The target, a bacteriophage protein from Alcaligenaceae, had this sequence: MSNPFRQARREKRRNKPYRPRAVHTPMLVATDLVLRPLEQIIDQLERDGTVTTDAKGYAVFQAGDGQWYPSDEAIEGVIWHFEMFCTRHGRELPLDGLRELHIALHYIKPVMESTVVKLKDAMPVLRRAMAMADPDDQLDLLQQTRIKAEMEARA

The starting design, a 74-residue minibinder, had this sequence: MSFREFVLRLLRAFLEMLESGPPLGGIELKMYLLVMAFVQVYLDDSDDDDDDEEIRELAERVHERFQEKFRRRR

In silico complex, binder last:
Amino acid sequence: MSNPFRQARREKRRNKPYRPRAVHTPMLVATDLVLRPLEQIIDQLERDGTVTTDAKGYAVFQAGDGQWYPSDEAIEGVIWHFEMFCTRHGRELPLDGLRELHIALHYIKPVMESTVVKLKDAMPVLRRAMAMADPDDQLDLLQQTRIKAEMEARA
Amino acid sequence: MSFREFVLRLLRAFLEMLESGPPLGGIELKMYLLVMAFVQVYLDDSDDDDDDEEIRELAERVHERFQEKFRRRR
Repeated sequence: MSNPFRQARREKRRNKPYRPRAVHTPMLVATDLVLRPLEQIIDQLERDGTVTTDAKGYAVFQAGDGQWYPSDEAIEGVIWHFEMFCTRHGRELPLDGLRELHIALHYIKPVMESTVVKLKDAMPVLRRAMAMADPDDQLDLLQQTRIKAEMEARA
Repeated sequence: MSFREFVLRLLRAFLEMLESGPPLGGIELKMYLLVMAFVQVYLDDSDDDDDDEEIRELAERVHERFQEKFRRRR
């Protein structure tokens, strides 16, 4: 460290946003971090025909924070995210494999090879769609998520 | 808007949702993972900075509130 007392002076740039590269580079990296656990689940299914489970047999995955989370709920959330994205942009995305996977994991059923094929075919399309969302899309989807959660709690 | 401002808006909106919203579901889990991924990208690309303290503090509050709600939903 050539100049430790200059650490705060280096930040006179006011901790500027990511270097002048476009926002899409942070979107690509964030997309990878979010989708990587799902892709690892798909790869394990393709390789071994199984998923990681807790002691009760429910599918779980380890997130970047080191904690274990229920895979079926996370996949449900991913499906919801893409459904809202589709509605916002008036388009379709290949979600059948994710829906099949969610049902299989929720009910602790085997995942069919046909489901794995659908997932493998869909992931490049889904990754590109998520990576191309702009900041306003992400903020709107967060707000729509809040609205839906509030509506469901009142029902 | 700048990437920093985007990350700040995400953190503030999600924290408000956690503090006032219903019990957690899969949607909130997915949104938590997404928000924290953006925070990680921002902090990994930043040098040391006094302005990062605001983002770090918000991220810690989001993490704490999410984990508290997640543990309680059992």

The site was largely helical. The binder's first helix lay against target L139, L142 and R146. Its second reached from target W80 and H81 to a nonpolar patch around P26 and A30, and its third met target Y69, P70 and E73. All structures and binding effects described here were computed, not measured in a laboratory. Each step modified the current lead, initially the starting design.

The first step was R4K+F14L+L29V. Binder R4 had no stable partner, F14 rested on target L142, and L29 lay against target Y69 and A74. The variant ranked lower and was dropped. Binder L14 no longer reached the target, and V29 kept only Y69. Shortening two nonpolar side chains probably loosened the fit, although their effects could not be separated.

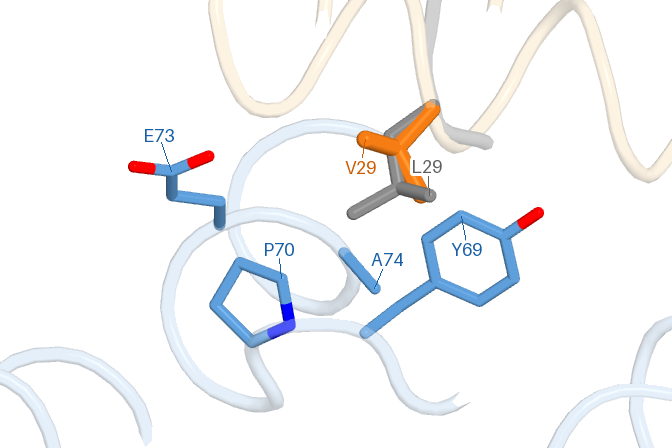
L29V beside target Y69, P70, E73 and A74, with the old side chain gray, the new one orange and target residues blue. Here and below, any dashes link polar atoms that lie close in one sampled model; only those that persist from model to model count as bonds in the text.

R4S changed the same free arginine on its own. It was predicted to be harmless but brought no gain, so the starting design stayed. The serine only grazed target R21, suggesting that this position contributed little.

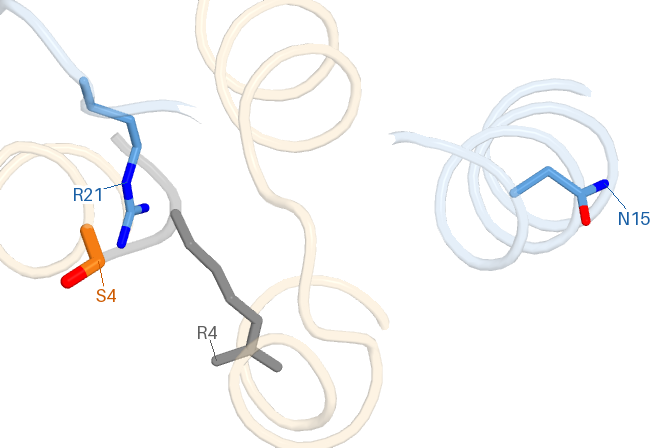
R4S with target N15 and R21.

Next came L33I+V41L+D49Y. Binder L33 touched target F61, V41 sat against target P26, V29 and A30, and D49 had no lasting contact. The calculation disfavored the combination. Both aliphatic replacements kept their partners, and the tyrosine reached target R6 and R9, so the contacts did not explain the decline.

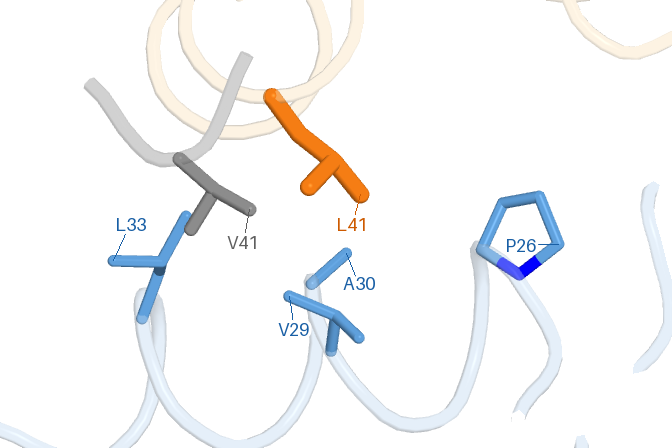
V41L with target P26, V29, A30 and L33.

D45L replaced a second-helix aspartate that made no regular contact. The ranking hardly moved, and the substitution was not kept. The leucine merely brushed target K12 and P26, probably burying too little surface to matter.

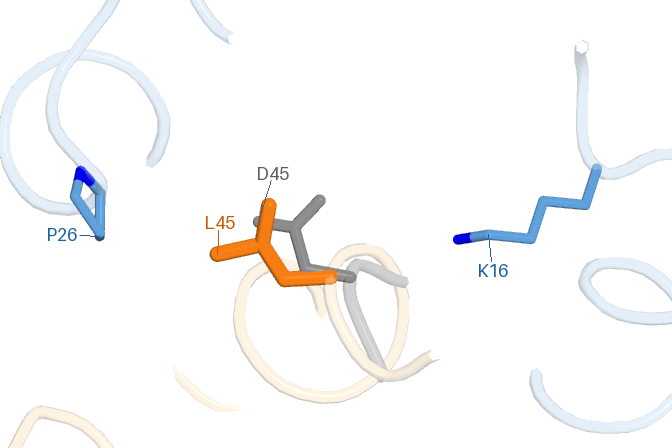
D45L with target K16 and P26, the old binder overlaid on the new pose.

L29E+D47N+Q67R altered the leucine on target Y69 and A74, a loop aspartate skimming target R13, and a glutamine hydrogen-bonded to Y69. The result was a far poorer predicted binder. It could not be placed reliably on the target, so its contacts were unknown. A carboxylate in a nonpolar contact and the loss of the glutamine were both plausible causes.

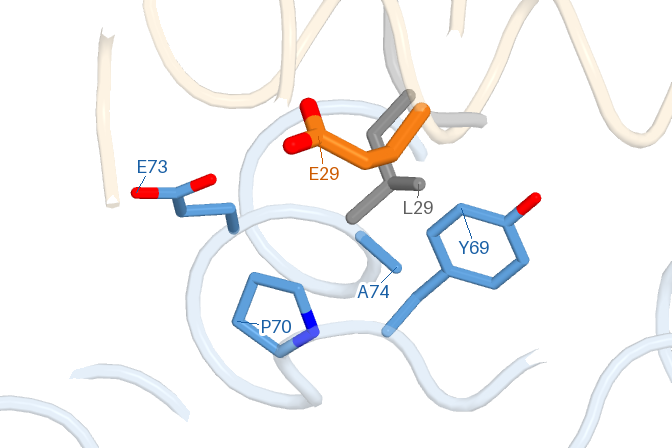
L29E with target Y69, P70, E73 and A74.

I27K exchanged a second-helix isoleucine that lay against target W80, T145 and K148. The modelled interface improved greatly, and this design became the current lead. The lysine still leaned on W80 and K148 and added a salt bridge to target E152. Lysine carries its charge at the end of a hydrocarbon stem, which probably let it cover the aromatic ring while reaching a nearby acid.

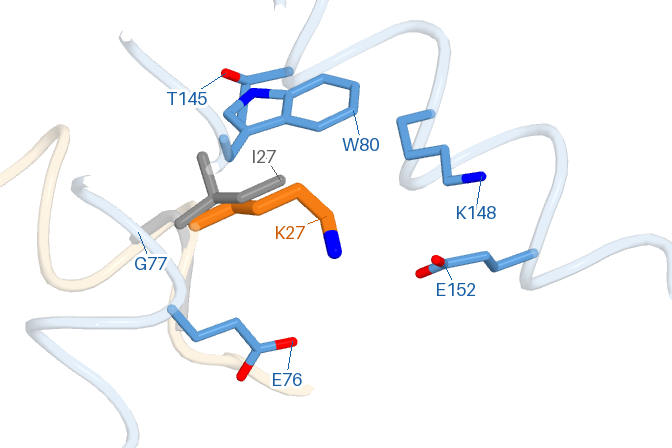
I27K with target E76, W80, T145, K148 and E152.

With K27 in place, the next step was Y32V+V41W+D51W. Binder Y32 lightly touched target D65 and Y69, V41 occupied the patch at target P26, V29 and A30, and D51 paired with target R9. This variant ranked far lower. The binder shifted, W41 lay on target R36 instead, and the other two new residues found no stable partners. Tryptophan may have been too large for the valine's place, though the lost salt bridge could also have counted.

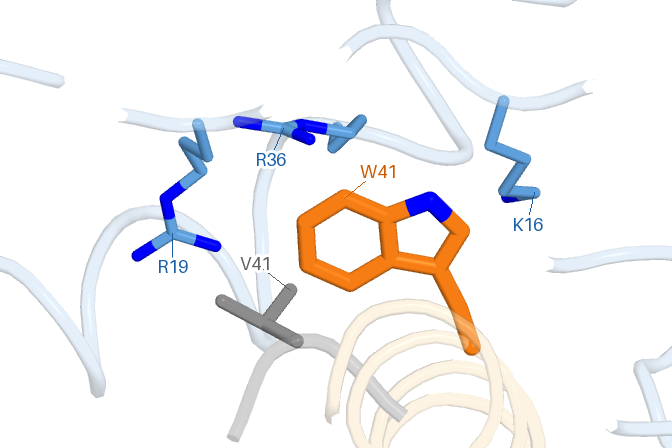
V41W with target K16, R19 and R36, the old binder overlaid on the new pose.

F3Y added a hydroxyl to the first-helix ring resting on target P26. The calculation was indifferent, and the current lead stood. Tyrosine kept the same contact, as expected if the proline mainly needed an aromatic face.

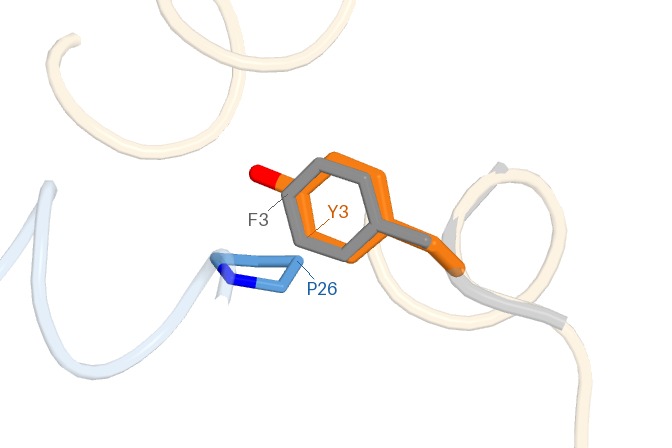
F3Y with target P26.

In A13W+M31F+R56E, the original alanine touched target L142, the methionine touched target L141 and L142, and the arginine lay near the like charge of target R9. The set was predicted to be very harmful. Binder W13 gained a hydrogen bond to target Q143, F31 reached target W80, and E56 formed salt bridges with target R6 and R9. However, binder F6, M17 and P22 lost target M27, T145 and A149, respectively. Two larger rings around L142 may have pried the neighboring surfaces apart.

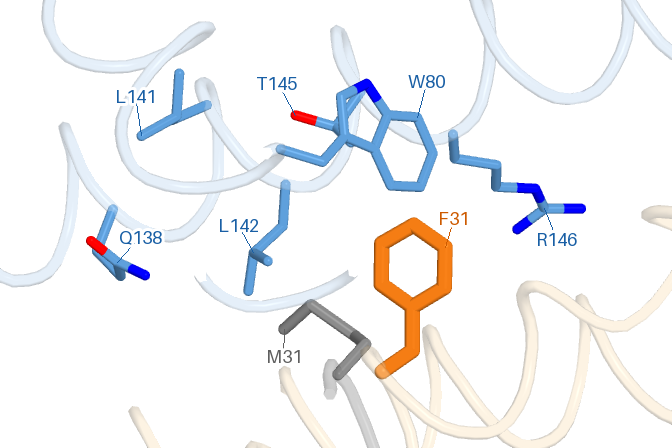
M31F with target W80, L141, L142, T145 and R146.

E16W+D47Y+F66L followed. Binder E16 and D47 formed salt bridges with target R146 and K16, respectively, while F66 grazed target Y69. The modelled interface deteriorated sharply. The tryptophan lay against R146, the tyrosine made a backbone hydrogen bond with K16, and the leucine settled on Y69. These contacts apparently did not make up for the lost charge pairs, although no substitution was tested alone.

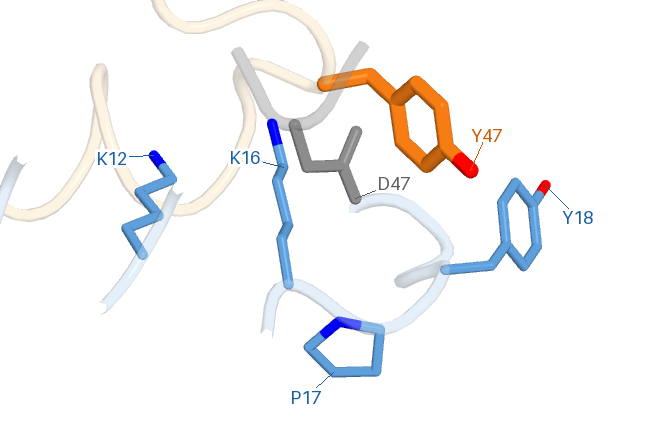
D47Y with target K12, K16, P17 and Y18.

R4Y+L10F+D51E involved the free arginine, a first-helix leucine on target L139, and the aspartate paired with target R9. The design ranked about level and was not adopted. Binder F10 spread across target Q138, L139 and L142, whereas Y4 and E51 had no steady partners. Broader packing may have offset the lost salt bridge, or neither mattered much.

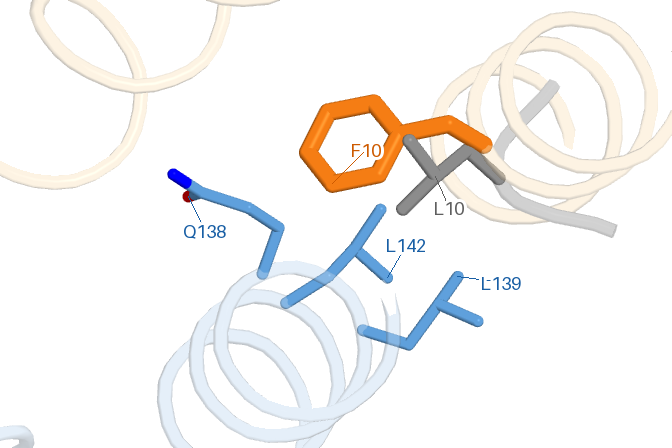
L10F with target Q138, L139 and L142.

The next step was K30I+D44A+D47W. Binder K30 lay along target V34, G77, V78 and H81 and hydrogen-bonded to that histidine. Binder D44 touched target K12, and D47 paired with target K16. Predicted binding was essentially unchanged, so the current lead remained. The isoleucine covered target A74, G77, V78 and H81 without the hydrogen bond, while the tryptophan took over the K12 contact. Position 30 therefore seemed not to require a charge.

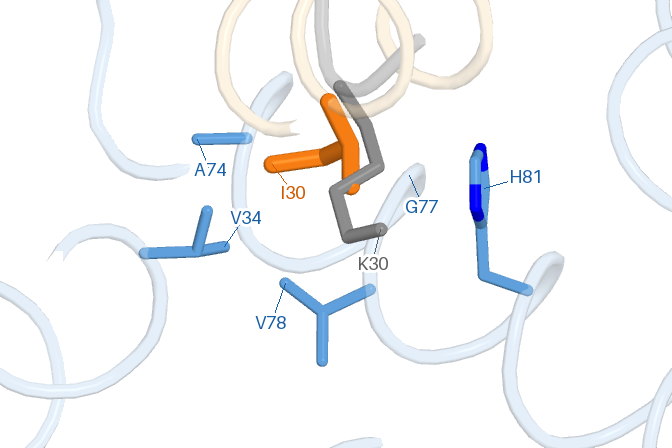
K30I with target V34, A74, G77, V78 and H81.

L33M replaced the binder leucine lying on target F61. It was predicted to be neutral and was not retained. Methionine met the same ring, suggesting some tolerance for nonpolar side chains of similar size.

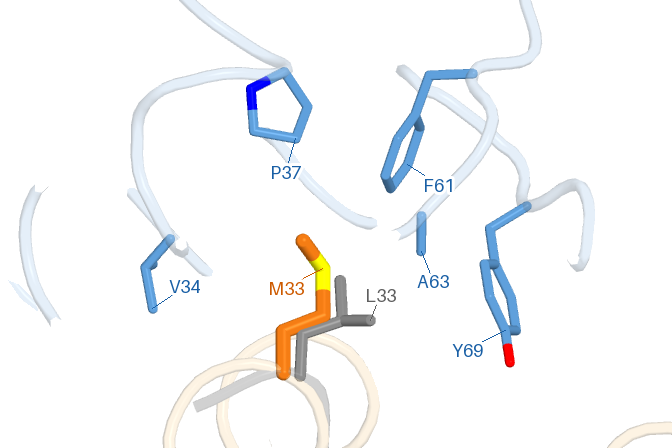
L33M with target V34, P37, F61, A63 and Y69.

L10P+K30R+F38W changed the leucine on target L139, the lysine bonded to target H81, and a phenylalanine against target M27, A30 and Q138. The calculation strongly disfavored it. The arginine reached target M130 but lost H81, and the tryptophan lost Q138. Proline kept L139, yet binder F6, A13 and M17 all lost contacts along the same helix. Lacking a backbone amide hydrogen, proline may have distorted that helix, although the other substitutions could have contributed.

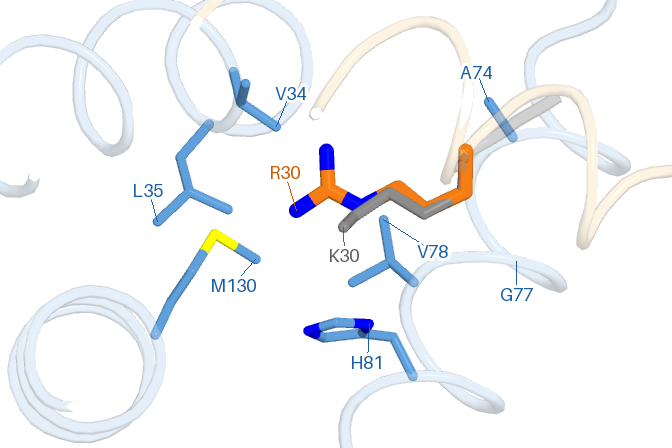
K30R with target G77, V78, H81 and M130.

L11G+S20D+K30H combined two first-helix positions lacking stable contacts with another change to the lysine beside target H81. This was a better predicted binder and became the current lead. Binder G11 and D20 remained unengaged, while H30 lay on target G77, V78 and H81 and preserved the hydrogen bond. Elsewhere, binder L10 gained target L142, and binder F66 settled on target Y69. A compact, largely neutral ring plausibly suited this partly nonpolar surface, but the gain belonged to the three substitutions together.

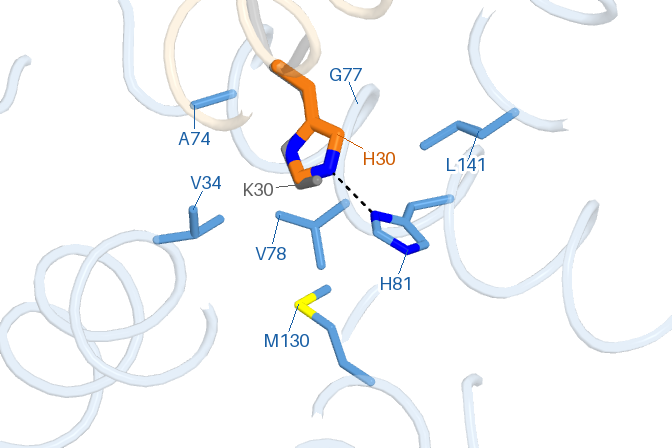
K30H with target G77, V78, H81, M130 and L141.

M31S, made on this new lead, shortened the methionine lying against target L141 and L142. It was predicted to be harmful and was discarded. The serine made only glancing contact with target L142 and T145. Binder H30 also lost its hydrogen bond, and K27 lost the salt bridge it had by then formed with target E76. The methionine probably both covered the leucines and steadied its neighbors.

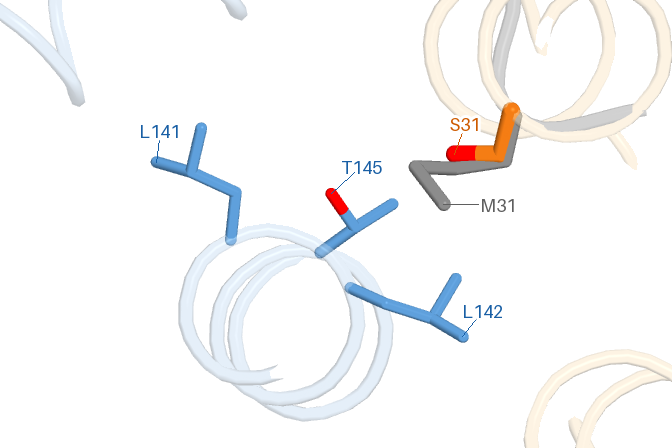
M31S with target L141, L142 and T145.

The best design overall carried L11G+S20D+I27K+K30H and ranked far above the start, with a confidently predicted interface. Its sequence was: MSFREFVLRLGRAFLEMLEDGPPLGGKELHMYLLVMAFVQVYLDDSDDDDDDEEIRELAERVHERFQEKFRRRR

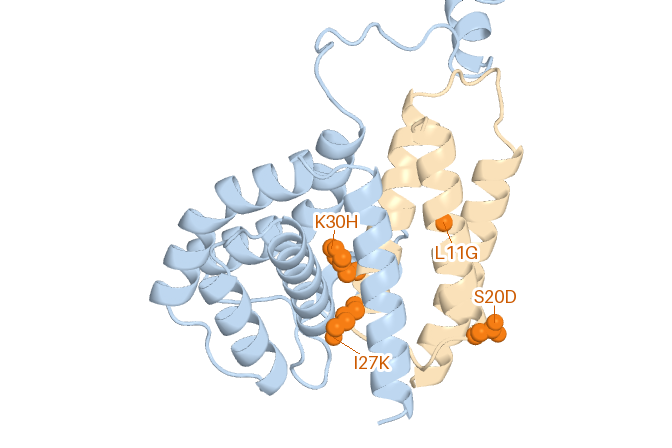
The final complex, with the target pale blue, the binder pale orange and side chains differing from the start as orange spheres.

Overall, the predictions favored a closely fitted nonpolar interface supported by charge pairs. The clearest preference was for lysine at binder position 27, lying on target W80 within reach of E76 or E152. Position 31 favored methionine over a small polar residue against target L141 and L142. Position 30 accommodated side chains covering target G77, V78 and H81, with a hydrogen-bonding histidine in the best design. Aliphatic residues at binder positions 29, 33 and 41, aromatic rings at 3, 6 and 38, and the pairing of binder E16 with target R146 carried much of the remaining interface.

The features to avoid were less certain, because most came in combinations: large rings at binder positions 13, 31 and 41, shorter side chains at 14 and 29, an acid at 29, proline within the first helix, and aromatic replacements for both salt-bridging acids at 16 and 47. New contacts with the target's basic N-terminal region brought no predicted gain in the variants tried, and preserving the existing fit appeared to matter more than adding bulk.